Biochemist: The target is 5-formyltetrahydrofolate cyclo-ligase from Gammaproteobacteria: MDRQQLRKQMRLKRRALSRKQQTTASEGLKRVLIRNPILLGRKRLAFYLASDGEISTQPLLKWALATGKECYLPVLHPVRHNRLWFVRYRPGCPMKRNKYGIDEPCGVRNPRVPAWGLDLVLLPLVAFDPFGGRLGMGGGYYDRTFAYKHRRGGMKGPKLLGLAHELQKTERLELASWDIPLAGVATDRSLYIS

The starting minibinder is: GNPRGAYDQARLDRQLARLERMPSASPDIIADLEEMLEYFEEEVALFEGLIAAESASRPVTPDEREAYEVHRRNRDIIRRLLRKFRAAAAAQ

Backbone model:
Amino acid sequence: MDRQQLRKQMRLKRRALSRKQQTTASEGLKRVLIRNPILLGRKRLAFYLASDGEISTQPLLKWALATGKECYLPVLHPVRHNRLWFVRYRPGCPMKRNKYGIDEPCGVRNPRVPAWGLDLVLLPLVAFDPFGGRLGMGGGYYDRTFAYKHRRGGMKGPKLLGLAHELQKTERLELASWDIPLAGVATDRSLYIS
Amino acid sequence: GNPRGAYDQARLDRQLARLERMPSASPDIIADLEEMLEYFEEEVALFEGLIAAESASRPVTPDEREAYEVHRRNRDIIRRLLRKFRAAAAAQ
Repeated sequence: MDRQQLRKQMRLKRRALSRKQQTTASEGLKRVLIRNPILLGRKRLAFYLASDGEISTQPLLKWALATGKECYLPVLHPVRHNRLWFVRYRPGCPMKRNKYGIDEPCGVRNPRVPAWGLDLVLLPLVAFDPFGGRLGMGGGYYDRTFAYKHRRGGMKGPKLLGLAHELQKTERLELASWDIPLAGVATDRSLYIS
Repeated sequence: GNPRGAYDQARLDRQLARLERMPSASPDIIADLEEMLEYFEEEVALFEGLIAAESASRPVTPDEREAYEVHRRNRDIIRRLLRKFRAAAAAQ
């Protein structure tokens, strides 16, 4: 099955989840992650606002804010249109809708973080396998944003953790050479370390 | 601290100090510095705009002024490092 067909299949599966199933999954994801060392000692966390049936980070985001983490959301880069910036999120901060219909923090005074300044990035996946294979939405925004990680320039940056519903687990996937390495994949059921 | 900063300044300071001691740098190091400079150039430009538009109804806070000075210092260091490393690369 080619990557585009697999994307379509998995998006249909996750869209078919009821609101209650999505809520249960989002709470499960929080339980999988809040006791995990990957969050310990990490202060600057990037989340995403779920769309198109993606597993919601909302319960985890609420916990992170309540425990004093600095939380950031991706915004489309206004100049380099094929990559992301990250902007500080707090409840009630100004928001606007981007060209994909997704809310973004806005306003010139909201603190921005460079990709290399984050400690942990939670990013949505379309499919994954338990062996380190994964598939994103096909736009390549996260891969291009973190492409510096393929270089040996010494620039450190966040751990990258893919998030998905357990139902998005599939058989072995081939990675492209430009795919950024992930620390693992977390679902509503399990954490798969790469 | 770094009230408007979104990175570990102490870690950055150590990295920049190490680079200051190097007479030359690999293309990967130069590319990483160029990417860091892009962020600081954009932040400095943003704060310069805020300062120029400052008013009683929209004052620049002390934390914002501190962040601006830190960003400007980091930008200047990285600009200097890139000039050094590009010159060394051209001599080879």

Structural biologist: All structures and changes in binding here are predicted, not measured.

Biochemist: Compared with the starting sequence, does Arg4Tyr+Gln9Lys improve binding?

Structural biologist: Yes, predicted binding improves, and this becomes the parent sequence. Like the arginine, loop residue Tyr4 hydrogen-bonds to the target's Arg109 backbone and rests against Pro111, which binder Pro3 now also touches. Position 9, in helix 1, makes no lasting contact either way. Neither substitution can be credited alone.

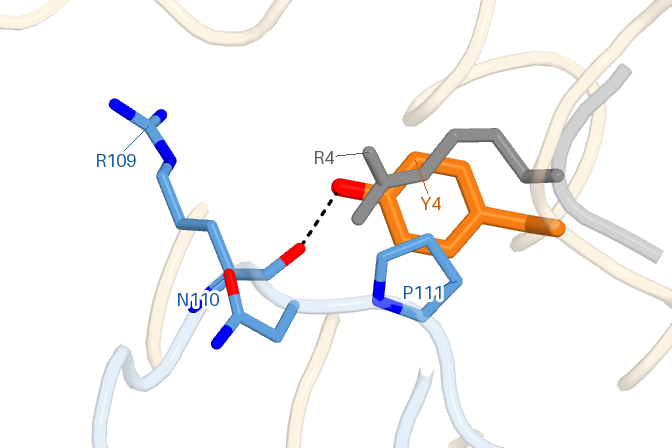
Arg4Tyr near target Arg109, Asn110 and Pro111, with the old side chain gray, the new orange and target residues blue. The close-ups each come from a single predicted structure, whose polar contacts are dashed; the description keeps to bonds found in a majority of the models.

Biochemist: True or false: Arg75Met boosts affinity.

Structural biologist: True, predicted affinity goes up, and the substitution is kept. Neither side chain at this helix 3 position steadily touches the target, so contacts don't explain the gain.

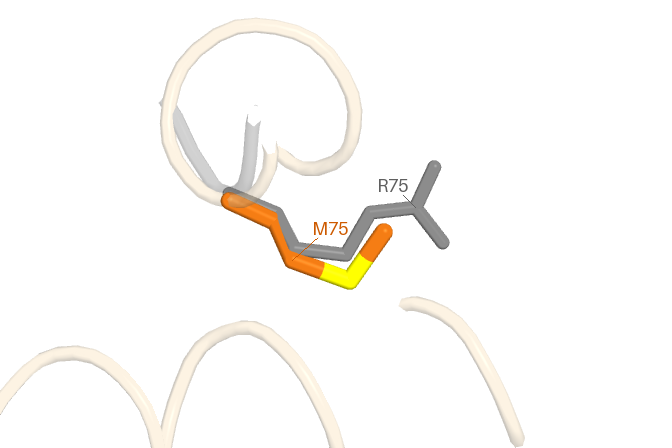
Arg75Met, with no target residue close enough to draw.

Biochemist: Would swapping the parent sequence for the Tyr39Phe variant improve our hit?

Structural biologist: No, a predicted setback. This helix 2 ring still lies against target Pro114 and Trp116, but without its hydroxyl it loses Arg112, which may contribute.

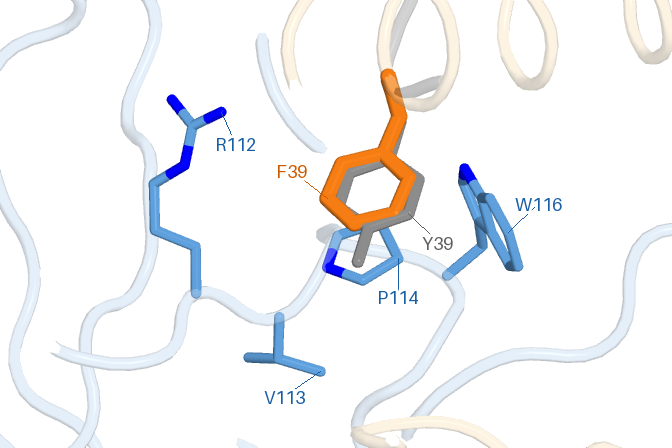
Tyr39Phe beside target Arg112, Pro114 and Trp116.

Biochemist: Does the Glu42Leu variant bind less or more avidly?

Structural biologist: About equally, by prediction, so it isn't adopted. The helix 2 glutamate hydrogen-bonds to target His77 and Trp85 and forms a salt bridge with Arg112. Leucine keeps only the packing against Trp85, where hydrophobic contact perhaps compensates.

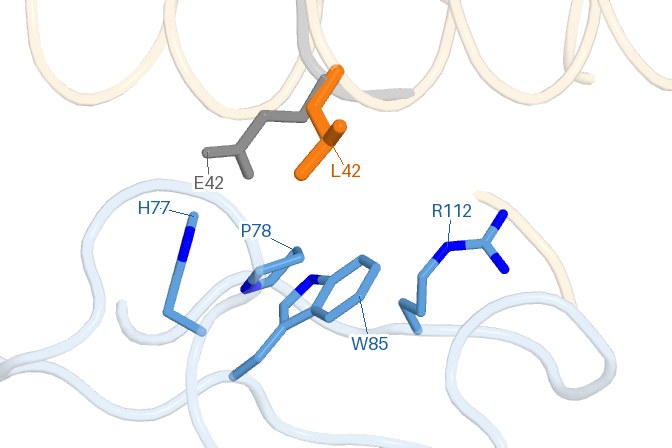
Glu42Leu with target His77, Trp85 and Arg112.

Biochemist: Consider Asp32Tyr+Leu50Asp. Does it raise, lower or preserve binding?

Structural biologist: It lowers predicted binding sharply. In the parent's helix 2, Asp32 pairs with target Arg151 and hydrogen-bonds to the Met155 backbone, while Leu50 leans on target Arg109. The variant can't be placed reliably, so blaming the lost charge or packing is inference.

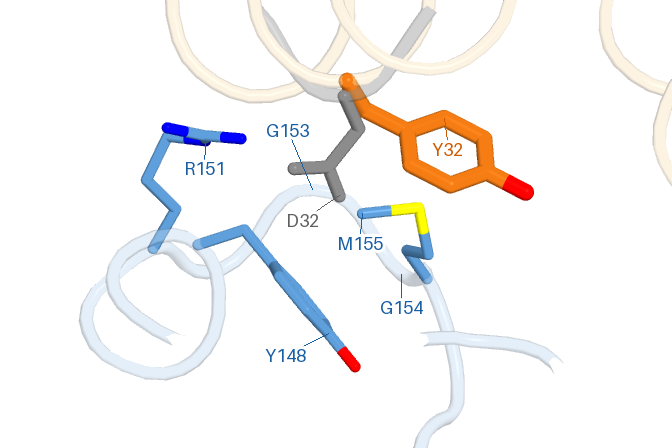
Asp32Tyr laid onto the parent's pose, near target Arg151, Gly153 and Met155.

Biochemist: What does Glu64Asn do to affinity?

Structural biologist: It greatly reduces computed affinity. Glu64, in helix 3, forms a salt bridge with target Arg109; the shorter, neutral asparagine holds no steady contact. Binder Pro3 and Tyr4 also lose their grip on target Pro111.

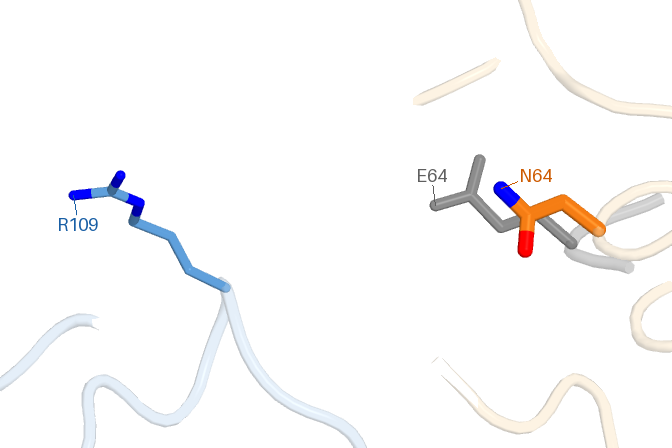
Glu64Asn and target Arg109.

Biochemist: Does Leu46Asp+Val60Ile improve on the parent sequence?

Structural biologist: No, predicted binding declines steeply. Position 46, in helix 2, trades packing against target Trp85 for a salt bridge with Arg112, while loop position 60 only grazes target Arg109 either way. A charge may suit that aromatic neighborhood poorly, though the two effects aren't separated.

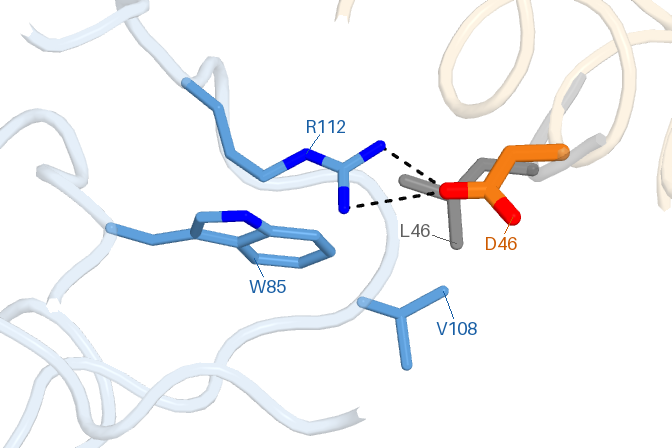
Leu46Asp among target Trp85, Val108 and Arg112.

Biochemist: True or false: Glu64Trp boosts affinity.

Structural biologist: False; modelled affinity drops a long way. Tryptophan loses target Arg109 just as asparagine does, suggesting that bulk cannot replace the negative charge.

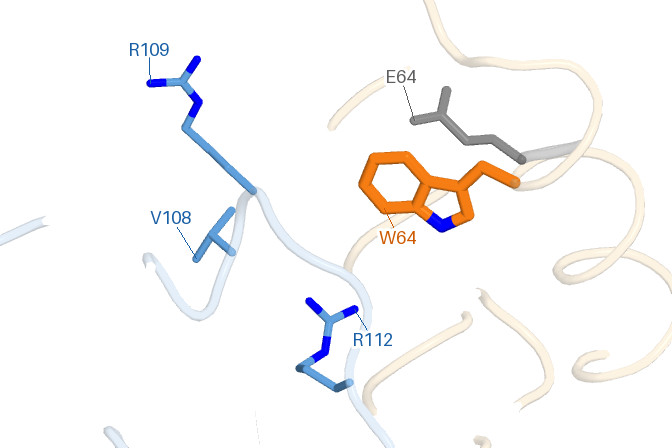
Glu64Trp with target Val108, Arg109 and Arg112.

Biochemist: Would switching to Glu43Lys+Glu64Gln be an improvement?

Structural biologist: No, a major predicted setback, with no trustworthy placement on the target. It removes the acids that pair with target Arg112 and Arg109, and Lys43, in helix 2, plausibly repels Arg112 too.

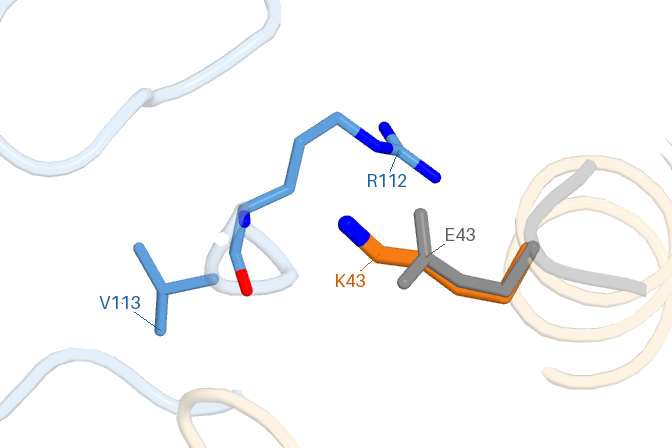
Glu43Lys laid onto the parent's pose, beside target Arg112 and Val113.

Biochemist: Does Tyr4Glu+Glu43Phe bind less or more avidly than the parent sequence?

Structural biologist: Far less avidly, in the model. Glu4 gives up target Arg109 and Pro111 and merely brushes Glu70. Phe43 reaches target Pro111 but forfeits the Arg112 salt bridge. Either loss could matter.

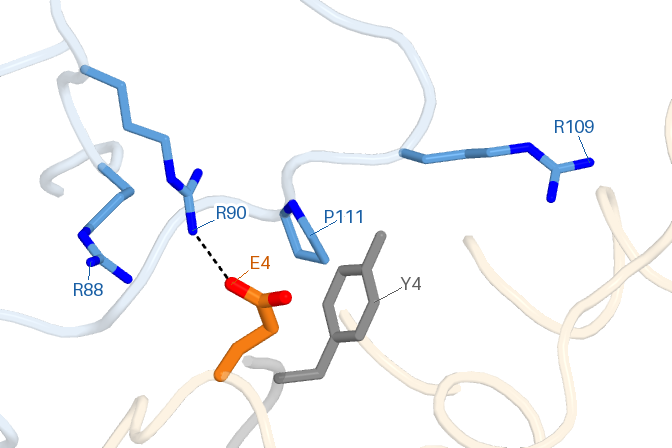
Tyr4Glu with target Arg88, Arg90, Arg109 and Pro111.

Biochemist: Consider Tyr7Gln+Gln15Thr. Is binding raised, lowered or preserved?

Structural biologist: Predicted binding is much lower. Loop residue Tyr7 lies against target Pro114 and Trp116, surfaces that suit an aromatic ring, whereas glutamine only skims target Lys43. Position 15, in helix 1, has just marginal contacts to lose, so I suspect position 7.

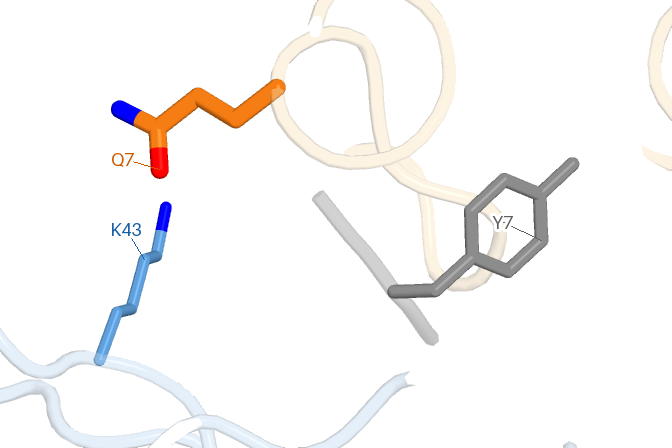
Tyr7Gln near target Lys43, with the parent laid onto the variant's pose.

Biochemist: What does Tyr7Asp alone do to affinity?

Structural biologist: It reduces predicted affinity severely. Aspartate finds no steady partner, and a new salt bridge from binder Asp8 to target Arg44 doesn't rescue it. That supports the importance of tyrosine's packing.

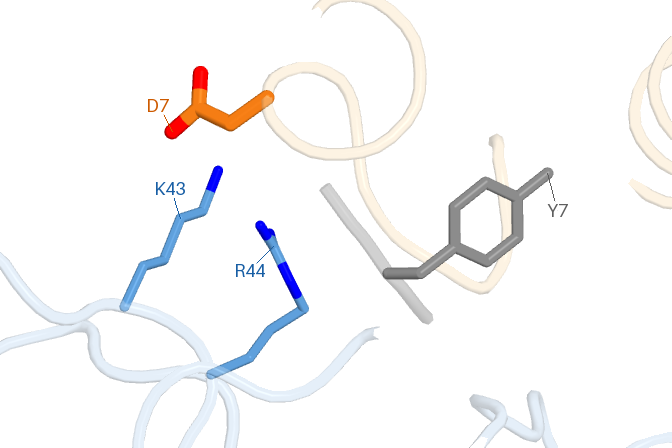
Tyr7Asp near target Lys43 and Arg44, with the parent laid onto the variant's pose.

Biochemist: Does the Ala6Pro+Tyr39Phe variant have improved binding?

Structural biologist: No, computed binding declines. In the loop, Pro6 keeps target Val113 and exchanges packing against Arg44 for a backbone hydrogen bond. Phe39 again loses target Arg112, as does binder Glu42.

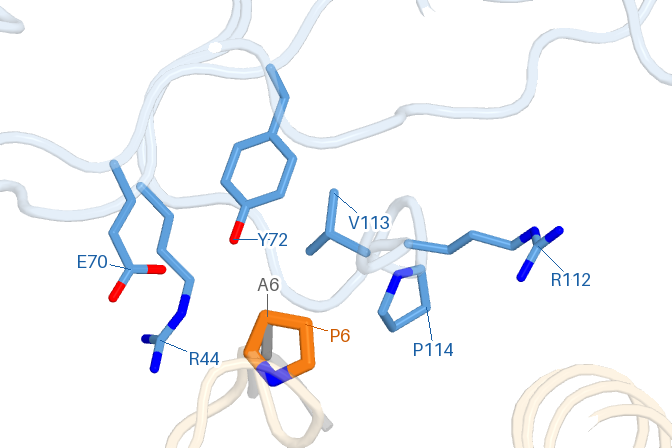
Ala6Pro with target Arg44, Arg112 and Val113.

Biochemist: True or false: Tyr7Trp+Asp28Gln boosts affinity.

Structural biologist: False; expected affinity falls sharply. Trp7 retains target Pro114 but not Trp116. In helix 2, Asp28 sits against target Arg151 and Arg152, hydrogen-bonding to the latter's backbone, whereas glutamine hardly engages that loop. The larger ring, the lost charge or both may be responsible.

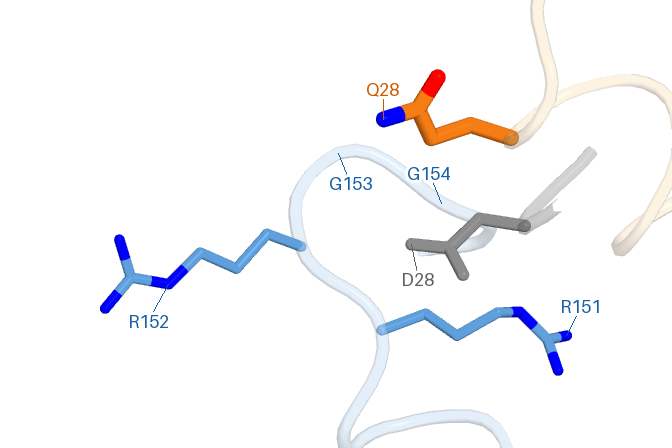
Asp28Gln beside target Arg151, Arg152, Gly153 and Gly154.

Biochemist: Would moving to Gly5Ile+Tyr39Phe improve our hit?

Structural biologist: Yes, a predicted improvement, and both substitutions join the parent sequence. Ile5 only grazes target Arg44, while Phe39 here keeps target Arg112 alongside Pro114 and Trp116. Since Tyr39Phe alone does worse, Gly5Ile makes the difference in this pairing. Replacing a flexible, unengaged glycine may steady the loop.

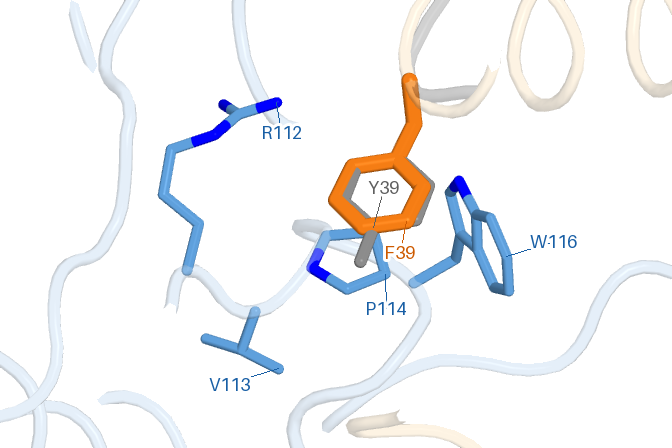
Tyr39Phe with target Arg112, Val113, Pro114 and Trp116.

Biochemist: Does Ala6Ile+Tyr7His bind less or more avidly than that parent sequence?

Structural biologist: Much less avidly, by prediction. Ile6 extends beyond target Val113 to Arg44, Pro114 and Trp116, but His7 leaves the last two and scarcely reaches Arg44. Packing from position 6 apparently cannot stand in for Tyr7.

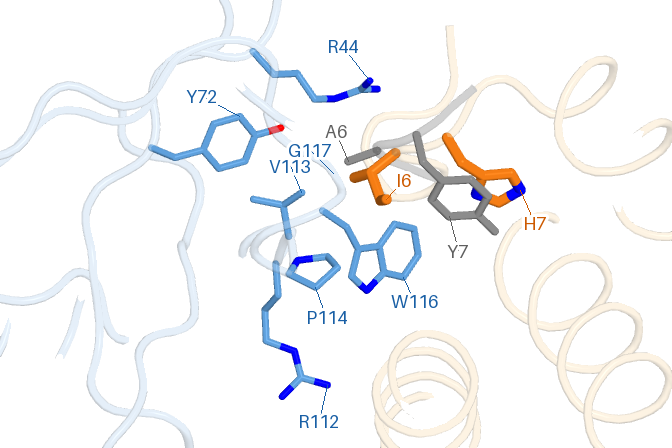
Ala6Ile+Tyr7His among target Arg44, Val113, Pro114 and Trp116.

Biochemist: What does Ala6Thr+Arg11Glu do to affinity?

Structural biologist: It leaves predicted affinity about level, so the parent sequence stays. Thr6 keeps target Val113 and adds a hydrogen bond to the Arg112 backbone, while position 11, in helix 1, loses target Lys156. The effects may cancel, or both be small.

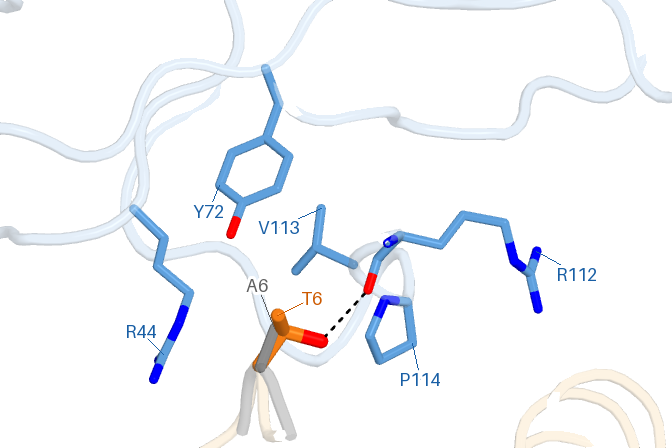
Ala6Thr near target Arg44, Arg112 and Val113.

Biochemist: Which design comes out best overall?

Structural biologist: Arg4Tyr+Gly5Ile+Gln9Lys+Tyr39Phe+Arg75Met, which has a confidently modelled interface and is predicted to bind far better than the start: GNPYIAYDKARLDRQLARLERMPSASPDIIADLEEMLEFFEEEVALFEGLIAAESASRPVTPDEREAYEVHRRNMDIIRRLLRKFRAAAAAQ

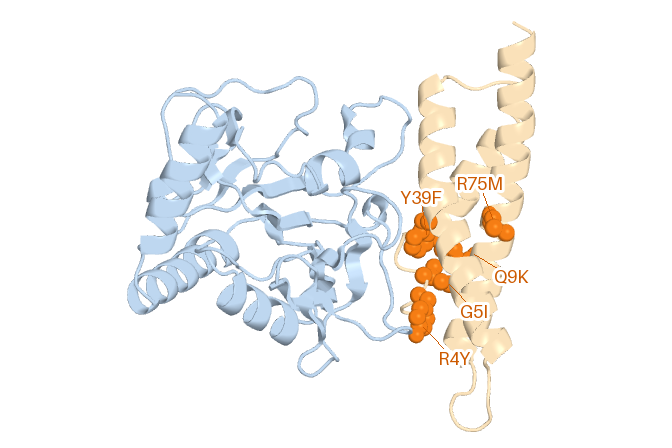
The final complex, target pale blue and binder pale orange, with side chains that differ from the start as orange spheres.

Biochemist: What does this target want from a binder?

Structural biologist: The predictions favor acids facing its arginine-rich loops. The clearest case is binder Glu64 opposite target Arg109. Paired substitutions also point to Glu43 opposite target Arg112, and Asp28 and Asp32 by target Arg151, whereas binder Glu42 tolerates leucine.

They also favor aromatic packing against target Pro114 and Trp116: tyrosine at binder position 7, and tyrosine at 39, or phenylalanine when Ile5 accompanies it. The best design also sets Tyr4 against target Pro111 and carries Met75, whose benefit is unexplained.

They disfavor replacing binder Tyr7, even with another ring, and neutralizing or reversing the key acids. Less certainly, they disfavor acids at binder positions 4, 46 and 50: even against so positive a surface, added negative charge seems a poor trade for existing packing.